# Shaping a minibinder against BamE

A methionine in one of the target's helices is the landmark of this site, which also takes in neighboring strands and loops. The target is outer membrane protein assembly factor BamE from an unclassified Luteibacter, possibly just one domain of it, and the binder is an 80-residue helical protein. All structures and binding effects here are computed, not measured.

Target sequence: MSKLDTVSGTEVTQEKLKSFQKGKTTRQEVIAALGHPPQKSEVLGNEVWTYPFTRITAMPTSPNVSESTVFEFDKKGVLLKAYKTGGTPGKSGNPMLDAAGM

Starting binder: SIRALVLAIAKEMVRAFDNGDENAFHEYRLAFYKVLQKNGKRLGLSKKDKEKIKKLYSDSPDEEREGIKLLKEAIAELES

In silico complex, binder last:
């Protein structure tokens, strides 16, 4: 990562993502690791947390990064799913996902 | 159109499921929910349609698989 890169949001590495355990990790443990989520939504009453991340690279030969990390919790606050999506909500580079509000 | 968007997302969700692409599956499944939540009244979904859709979000792998089966059948009917 270049010192001149511009970063925004929360970088969640694949190693960090794998450290969270479905069926065991709680909302508070995710907050302890990543802080409070900037975006919350829900699916059928289950909380969904989104941590967007961007990196604008200083070198034109290096690709910019835009992705989000999503956590879904059950009604008891226990992790159901953790995964990556492309881009930030509304700016994924995929017109279908952008139209859906992803 | 909203109906075209819903169909396109549904097809990508099914493709991701069948290919074992878990991140893509979760991504398109979330997109599917958001579009249906925002546009549900315009789409005119029946009670039976909503019950079938709910299976896609079940924690039970068997019920999720049934939801995908029903979604494939709906796609095939719309394209026939």
């Amino acid at each position: 990562m270049s010192k001149l890169d511009t970063v925004s949001g929360t970088e969640v590495t694949q190693e960090k993502l794998k450290s969270f355990q479905k069926g065991k990790t709680t909302r508070q443990e995710v907050i302890a690791a990543l802080g409070h989520p900037p975006q919350k939504s829900e699916v059928l009453g289950n909380e969904v947390w989104t941590y967007p991340f961007t990196r604008i690279t200083a070198m034109p030969t290096s690709p910019n990064v835009s992705e989000s990390t999503v956590f879904e919790f059950d009604k008891k606050g226990v992790l159901l799913k953790a995964y990556k999506t492309g881009g930030t909500p509304g700016k994924s580079g995929n017109p279908m996902l952008d139209a859906a509000g992803m | 159109s909203i109906r075209a968007l819903v169909l396109a997302i549904a097809k990508e969700m099914v493709r991701a499921f069948d290919n074992g692409d878990e991140n893509a599956f979760h991504e398109y499944r979330l997109a599917f929910y958001k579009v249906l939540q925002k546009n549900g009244k315009r789409l005119g979904l029946s009670k039976k349609d909503k019950e079938k859709i709910k299976k896609l979000y079940s924690d039970s792998p068997d019920e999720e698989r049934e939801g995908i089966k029903l979604l494939k059948e709906a796609i095939a009917e719309l394209e026939s």

At the outset, the binder's helix 1 lies against that methionine, Met96. Helix 2 runs across the target's Tyr83, Leu97, Met102 and Leu44, and helix 3 also reaches Leu44. Each candidate carries one or more replacements and is compared with the parent sequence, the best design so far.

## A8G and K38R

What do A8G and K38R do to the interaction with the target? They are predicted to tighten it, and both are carried forward.

In binder helix 2, Lys38 has no steady partner, whereas Arg38 hydrogen-bonds to the backbone of the target's Ala100. In helix 1, Gly8 only grazes the target's Met96, which alanine rests against. Arginine's longer reach may explain the gain, but neither replacement is tested alone.

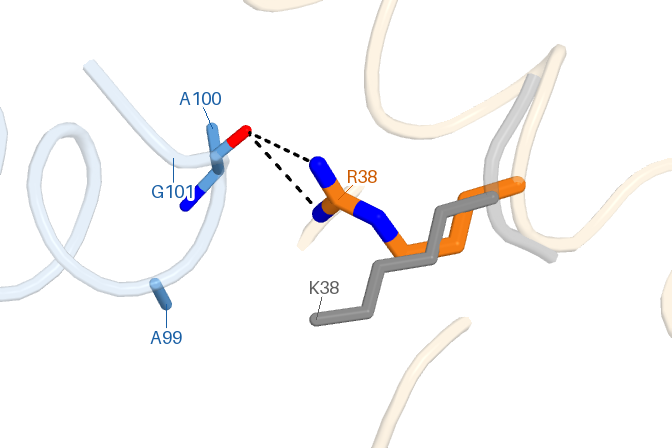
K38R near target Ala99, Ala100 and Gly101, with the old side chain gray, the new one orange and target residues blue. Throughout, dashed lines are the polar contacts of just the one model drawn; the text goes by what most predictions agree on, which may be fewer bonds.

## E27N, K34V, Q37E and D59Q

Is binding stronger or weaker with E27N, K34V, Q37E and D59Q? Far weaker, by prediction, so the parent sequence stays.

The candidate finds no reliable placement on the target. In the parent, Glu27 lies against target Thr85 and Leu97, Lys34 covers Met102, and Gln37 hydrogen-bonds to Glu42, while loop residue Asp59 hardly participates. Shortening two packing side chains may be costly, but the blame cannot be assigned.

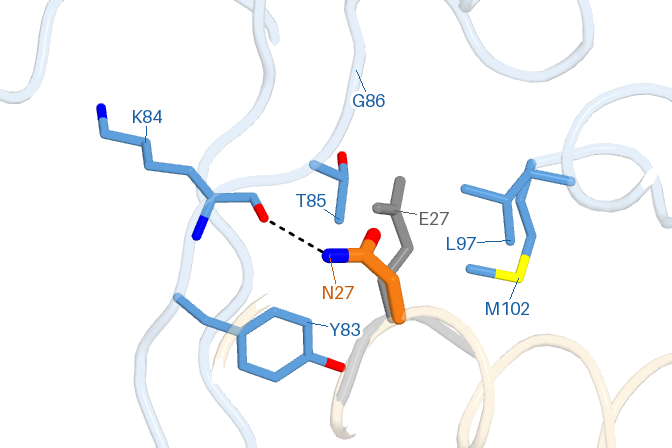
E27N beside target Thr85, Gly86 and Leu97.

## H26N

Does H26N undermine what the parent sequence does well? No, it builds on it in the prediction, and Asn26 is kept.

His26, in binder helix 2, rests on the target's Lys81 and Tyr83. Asparagine keeps the tyrosine contact and hydrogen-bonds to the lysine, while binder Asn23 gains a bond to the backbone of target Lys84. A smaller polar side chain seems to let the helix settle against this strand.

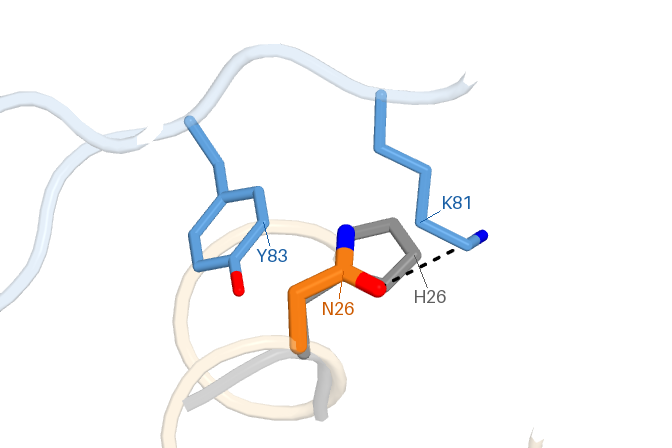
H26N beside target Lys81 and Tyr83.

## K54F and E64R

Do K54F and E64R do anything to binding? Yes, they greatly weaken predicted binding and are dropped.

Phe54, in binder helix 3, touches target Leu44 as lysine does. In helix 4, Arg64 forfeits glutamate's salt bridge with target Lys81, and binder Arg29 loses its own with target Glu72. Reversing a charge near a lysine is a plausible cause, although phenylalanine may contribute.

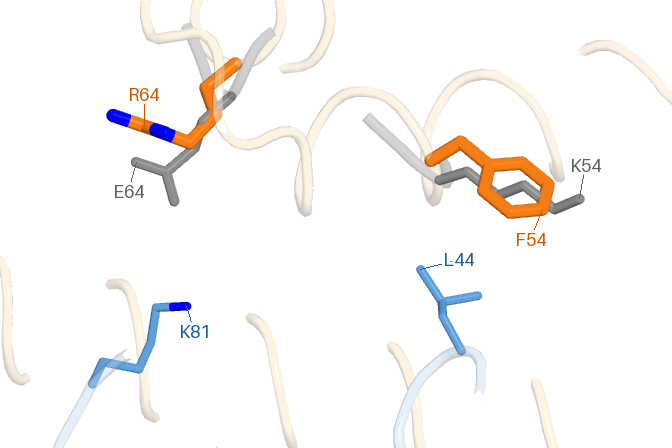
K54F and E64R with target Leu44 and Lys81.

## G8E and E27D

How do G8E and E27D affect the interaction? They are expected to loosen it sharply, and neither is retained.

Binder Glu8 adds packing against target Met96. Asp27 still touches target Thr85 and Leu97 but, being a carbon shorter than glutamate, misses the backbone of Gly86. Binder Asn23 and Gln37 also lose their hydrogen bonds, suggesting a disturbance along helix 2.

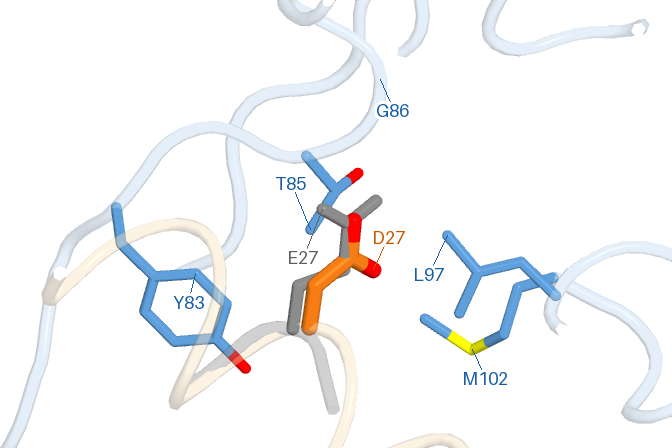
E27D beside target Thr85, Gly86 and Leu97.

## N23H and Q37T

Which word fits binding with N23H and Q37T, stronger or weaker? Weaker, as computed, so the parent sequence stands.

Binder His23 keeps asparagine's backbone hydrogen bond to target Lys84 but loses the packing there. The shorter Thr37 gives up glutamine's bond to target Glu42. New polar contacts elsewhere, including a salt bridge from binder Glu22 to target Lys22, apparently fail to compensate.

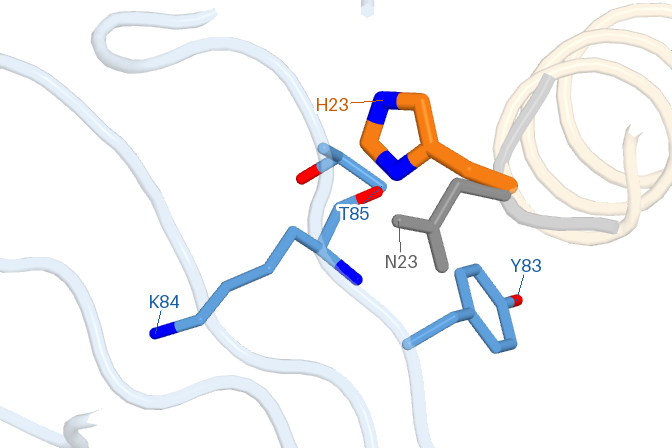
N23H beside target Tyr83, Lys84 and Thr85.

## A31H and K54Q

Do A31H and K54Q erode the parent's hold on the target? Yes, severely in the model, and both are discarded.

Ala31, in binder helix 2, sits against target Met102. Histidine reaches Leu97 too, but binder Leu5, Leu30 and Val35 lose their contacts with target Ala99, Met102 and Ala100, respectively. Gln54 still touches target Leu44. The ring may wedge the surfaces apart, though it is not tested separately.

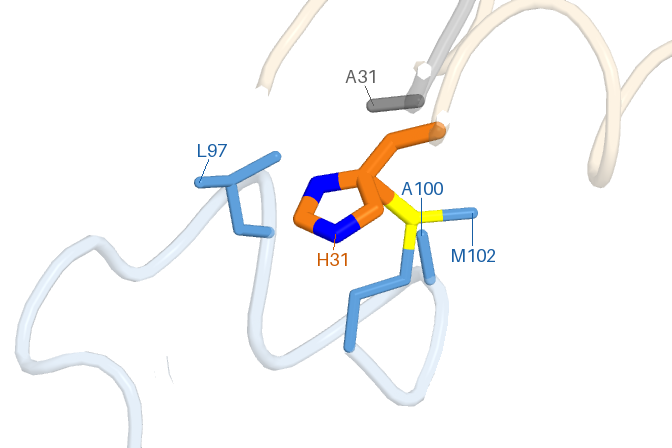
A31H among target Leu97, Ala100 and Met102.

## E64Y

Does E64Y change binding at all? Yes, modelled binding falls steeply, and glutamate stays.

Binder Glu64 forms a salt bridge with target Lys81, while tyrosine finds no lasting partner. Binder Asn23 also stops packing against target Lys84. The cost could come from the lost charge, the added bulk, or both.

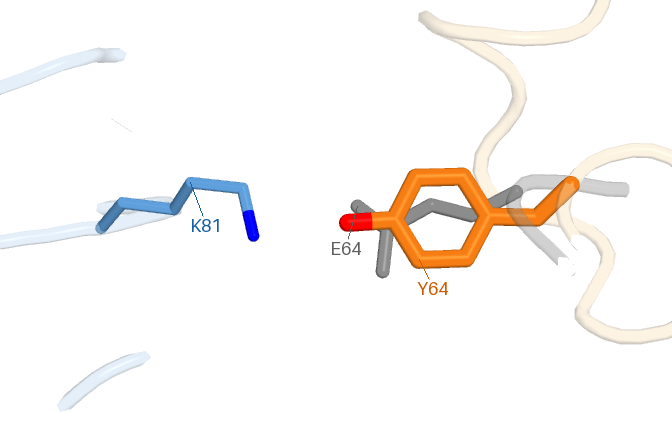
E64Y near target Lys81.

## D18E, Q37E, Y57F and E64S

What happens to the interaction with D18E, Q37E, Y57F and E64S? It is predicted to tighten, and this candidate becomes the parent sequence.

Binder position 37 trades its bond to target Glu42 for packing on Val43 and Leu44 and a hydrogen bond to Leu44's backbone. Like-charge repulsion may steer the new glutamate there. Binder Phe57 withdraws from those two residues, while Leu30 and Lys34 gain contact with target Val43. Binder Glu18 and Ser64 make no steady contact.

No single replacement earns the credit. Still, the salt bridge from position 64 proves dispensable here, as does binder Glu27's bond to target Gly86, which also disappears.

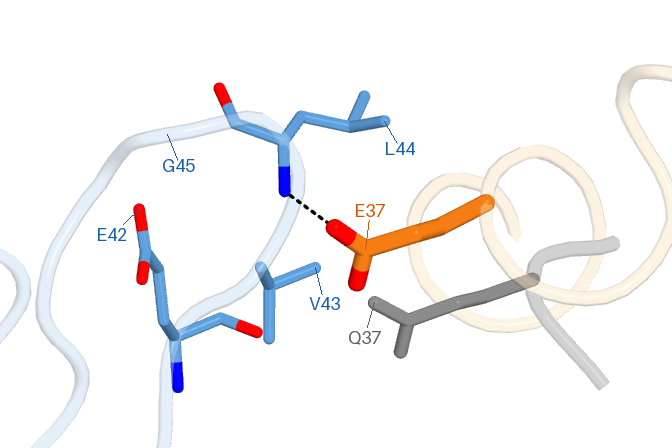
Q37E beside target Glu42, Val43 and Leu44.

## E27R, K34R, K54Q and D59P

Do E27R, K34R, K54Q and D59P make binding stronger or weaker? Much weaker, the prediction says, and none is adopted.

Binder Arg27 adds hydrogen bonds to the backbone of target Gly86 and Met102, and Arg34 bonds to Ala100 instead of Gly101. However, binder positions 30 and 34 leave target Val43, Gln54 loses lysine's bond to Leu44, and Pro59 cannot keep aspartate's salt bridges with Lys22 and Lys81. New hydrogen bonds do not guarantee a better fit.

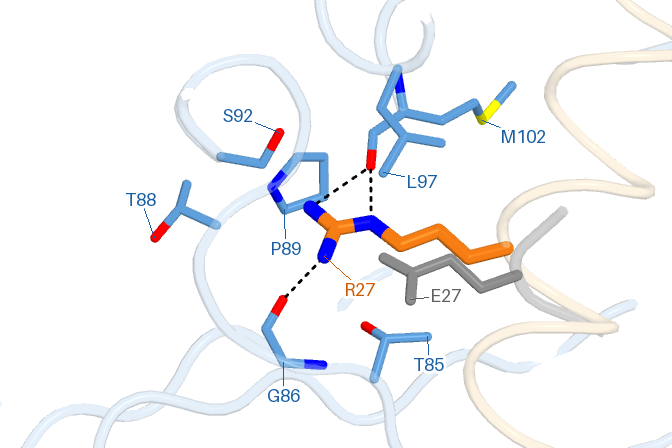
E27R near target Thr85, Gly86, Leu97 and Met102.

## I9L and K54V

Do I9L and K54V undercut the parent sequence? No, predicted binding keeps pace, and the parent is retained.

Binder Leu9 covers target Met96 as isoleucine does. Val54 keeps the packing on target Leu44 without the backbone hydrogen bond, and binder Asp59 loses its salt bridges. Those polar contacts therefore look expendable.

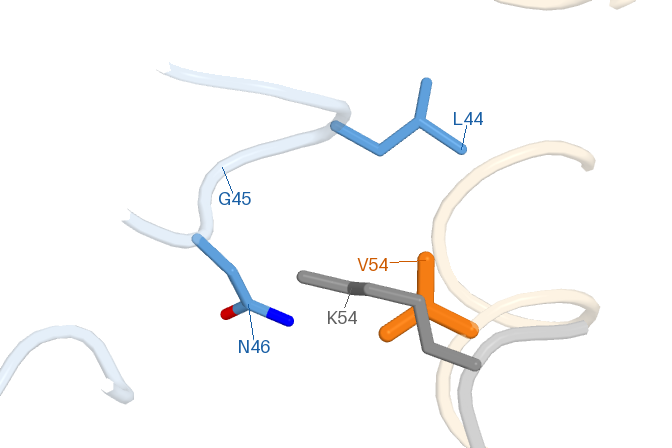
K54V beside target Leu44, Gly45 and Asn46.

## I9L

Does I9L alone do anything to binding? Not really; it is computed to be neutral, and Ile9 stays.

Both side chains pack from binder helix 1 onto target Met96. They share size and hydrophobicity, and the flexible methionine probably accommodates either branching pattern.

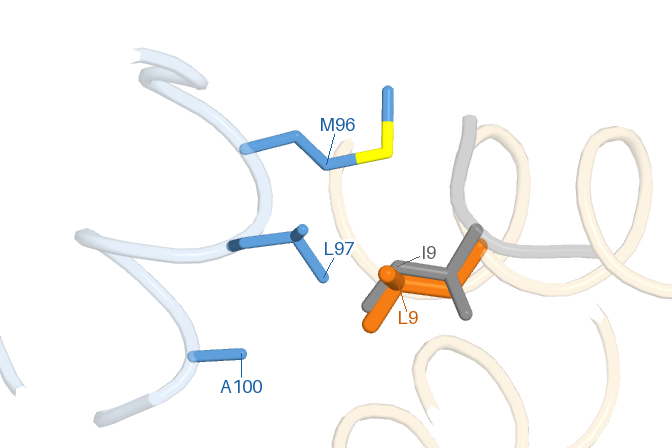
I9L near target Met96, Leu97 and Ala100.

## I2V

What does I2V do to the interaction? Nothing notable is predicted, and the parent sequence is unchanged.

At the start of binder helix 1, neither isoleucine nor valine steadily touches the target, so trimming a carbon has little to disturb.

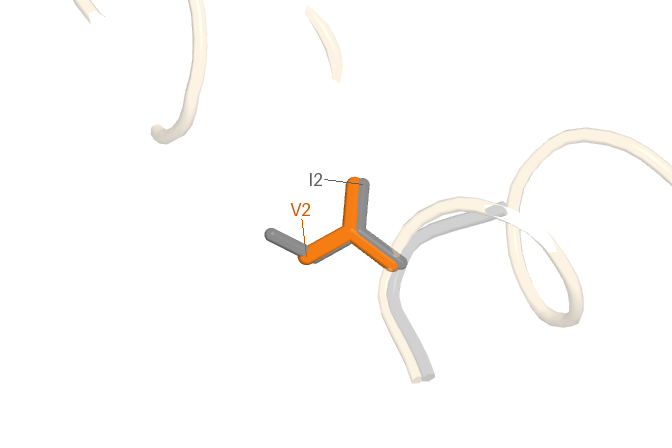
I2V, with no target residue close enough to draw.

## R29Y

Is the R29Y candidate a stronger or weaker binder? It is predicted to be far weaker, so arginine remains.

Arg29, in binder helix 2, forms a salt bridge with target Glu72, despite lying against the like-charged Lys81. Tyrosine offers Glu72 a neutral hydrogen bond and packs on Tyr83. Meanwhile, binder Leu30 shifts from target Val43 and Val48 to Val70, and Asn23 loses its backbone bond. The charge pair may help hold the helix in register.

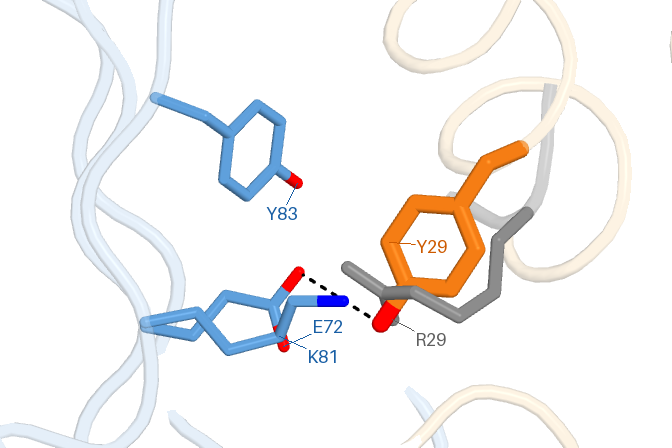
R29Y among target Glu72, Lys81 and Tyr83.

## N26F, E27L, Y33P and K54S

Do N26F, E27L, Y33P and K54S compromise what the parent achieves? Yes, the computed loss is large, and all are rejected.

No convincing complex emerges. In the parent, Asn26 meets target Tyr83, Glu27 meets Thr85 and Leu97, and Tyr33 and Lys54 meet Leu44. Proline lacks the backbone hydrogen that a helix needs and could distort helix 2, but it is only one suspect.

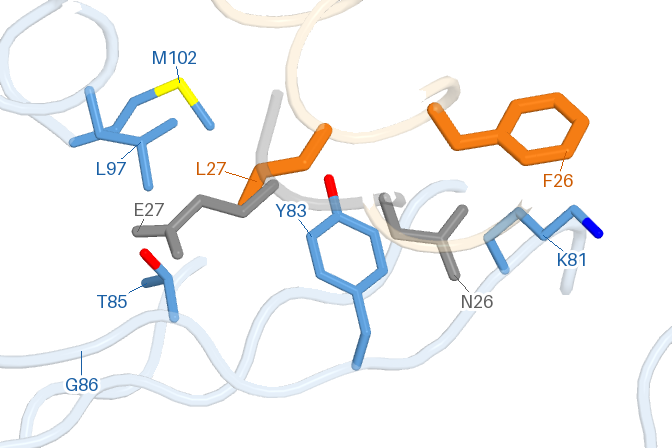
E27L and N26F near target Tyr83, Thr85 and Leu97.

## E12N, E27Y, V35T and K54Q

Do E12N, E27Y, V35T and K54Q have any effect on binding? Yes, they weaken it greatly in the prediction and are set aside.

The binder shifts position. Its Asn12 leaves target Met96, Tyr27 only brushes Thr85, and Thr35 leaves Ala100, while Gln54 touches Leu44 without a hydrogen bond. Binder Leu5 and Ile9 lose contacts too, suggesting that the grip on the target's hydrophobic helix is slipping.

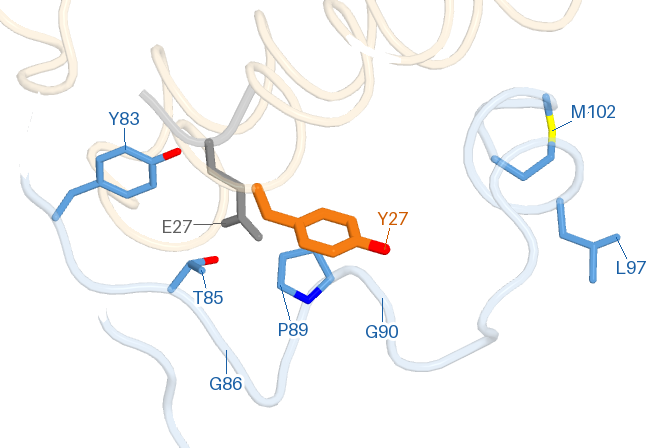
E27Y near target Thr85, Gly86 and Leu97.

## L5Y and E37V

What do L5Y and E37V mean for the interaction? It is expected to loosen considerably, so the parent sequence holds.

In binder helix 1, Tyr5 keeps leucine's packing on target Met96 and Ala99 and adds backbone hydrogen bonds. Val37, however, loses all of glutamate's contacts with target Val43 and Leu44. Although binder Tyr33 and Phe57 move in, valine's short reach may matter, as may tyrosine's bulk.

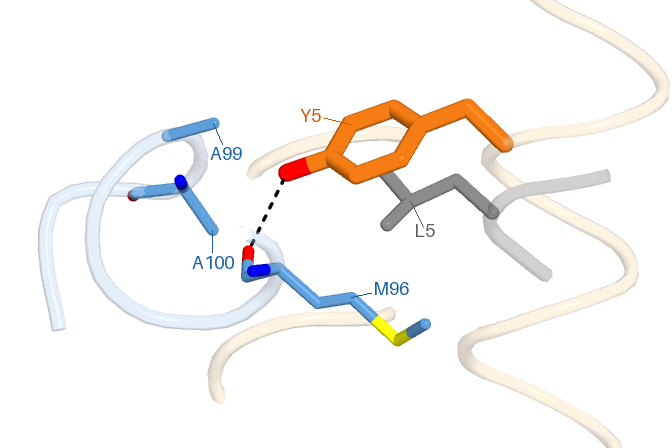
L5Y beside target Met96, Ala99 and Ala100.

## L30H, K54Y, F57A and D59S

Stronger or weaker: how is binding with L30H, K54Y, F57A and D59S? Far weaker in the model, and none is carried forward.

The binder's position becomes uncertain. The parent's Leu30 nestles among target Val43, Val48 and Met102, a greasy patch probably ill suited to polar histidine. The other replacements alter the side chains facing target Leu44, Lys81 and Lys22, so the cause remains open.

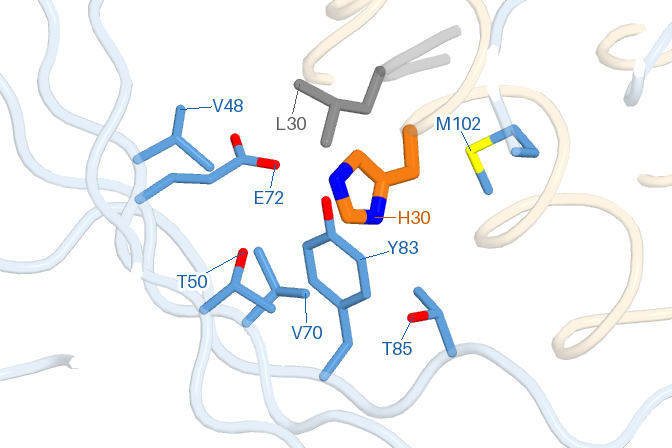
L30H near target Val48, Val70 and Met102.

## N23H

Does N23H alone undermine the parent sequence? Yes, predicted binding drops sharply, and asparagine is kept.

Binder Asn23 hydrogen-bonds to the backbone of target Lys84. Here histidine only packs against Lys84 and Thr85, and binder Leu30 loses target Val43. Histidine keeps that bond in the earlier N23H candidate, which also scores below its parent, so the compact amide's overall fit may matter beyond the bond itself.

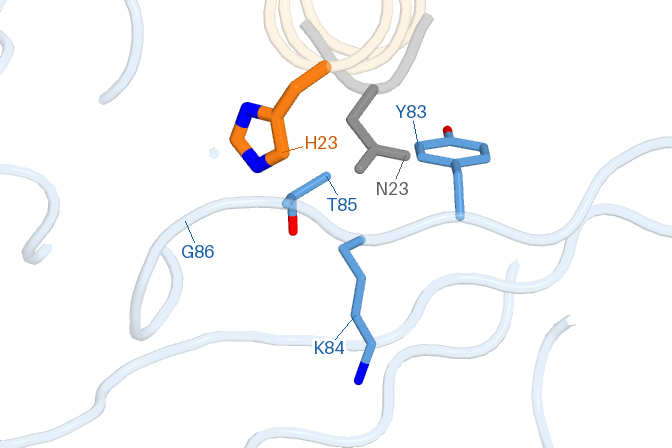
N23H beside target Tyr83, Lys84 and Thr85.

## What BamE asks of a binder

The best design carries A8G, D18E, H26N, Q37E, K38R, Y57F and E64S. Its interface is confidently modelled, and its predicted binding is far better than the starting binder's.

Final binder: SIRALVLGIAKEMVRAFENGDENAFNEYRLAFYKVLERNGKRLGLSKKDKEKIKKLFSDSPDESREGIKLLKEAIAELES

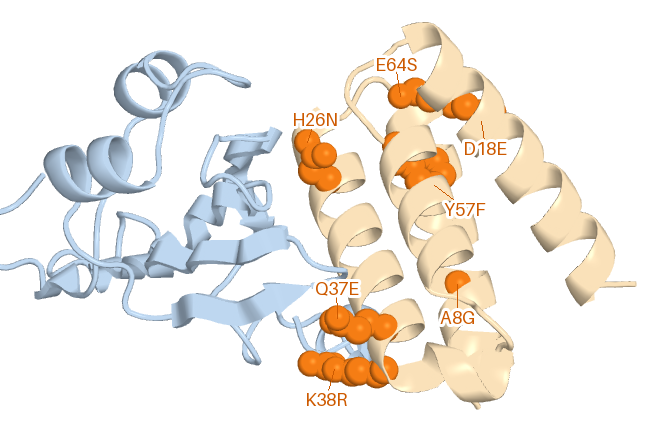
The whole final complex, with the target pale blue, the binder pale orange and side chains that differ from the start as orange spheres.

The predictions favor a binder whose helix 2 carries most of the interface. The clearest preferences, from single replacements, are for compact asparagines at 23 and 26 along the target's Tyr83 and Lys84, and arginine at 29 opposite target Glu72.

Combined replacements give softer support to hydrophobic Leu30 and small Ala31 against target Met102, and to Glu27 across target Thr85 and Leu97. Long side chains at binder positions 34, 37 and 38 reach the backbone of target Gly101, Leu44 and Ala100. Binder Leu5, Ile9 and Val35 supply aliphatic cover for the target helix from Met96 to Ala100.

The predictions tolerate valine at binder positions 2 and 54 and leucine at 9. They disfavor histidine at 23 and tyrosine at 29 or 64, and suggest caution with bulk at 31, proline in helix 2, or extra hydrogen bonds bought at the expense of existing packing.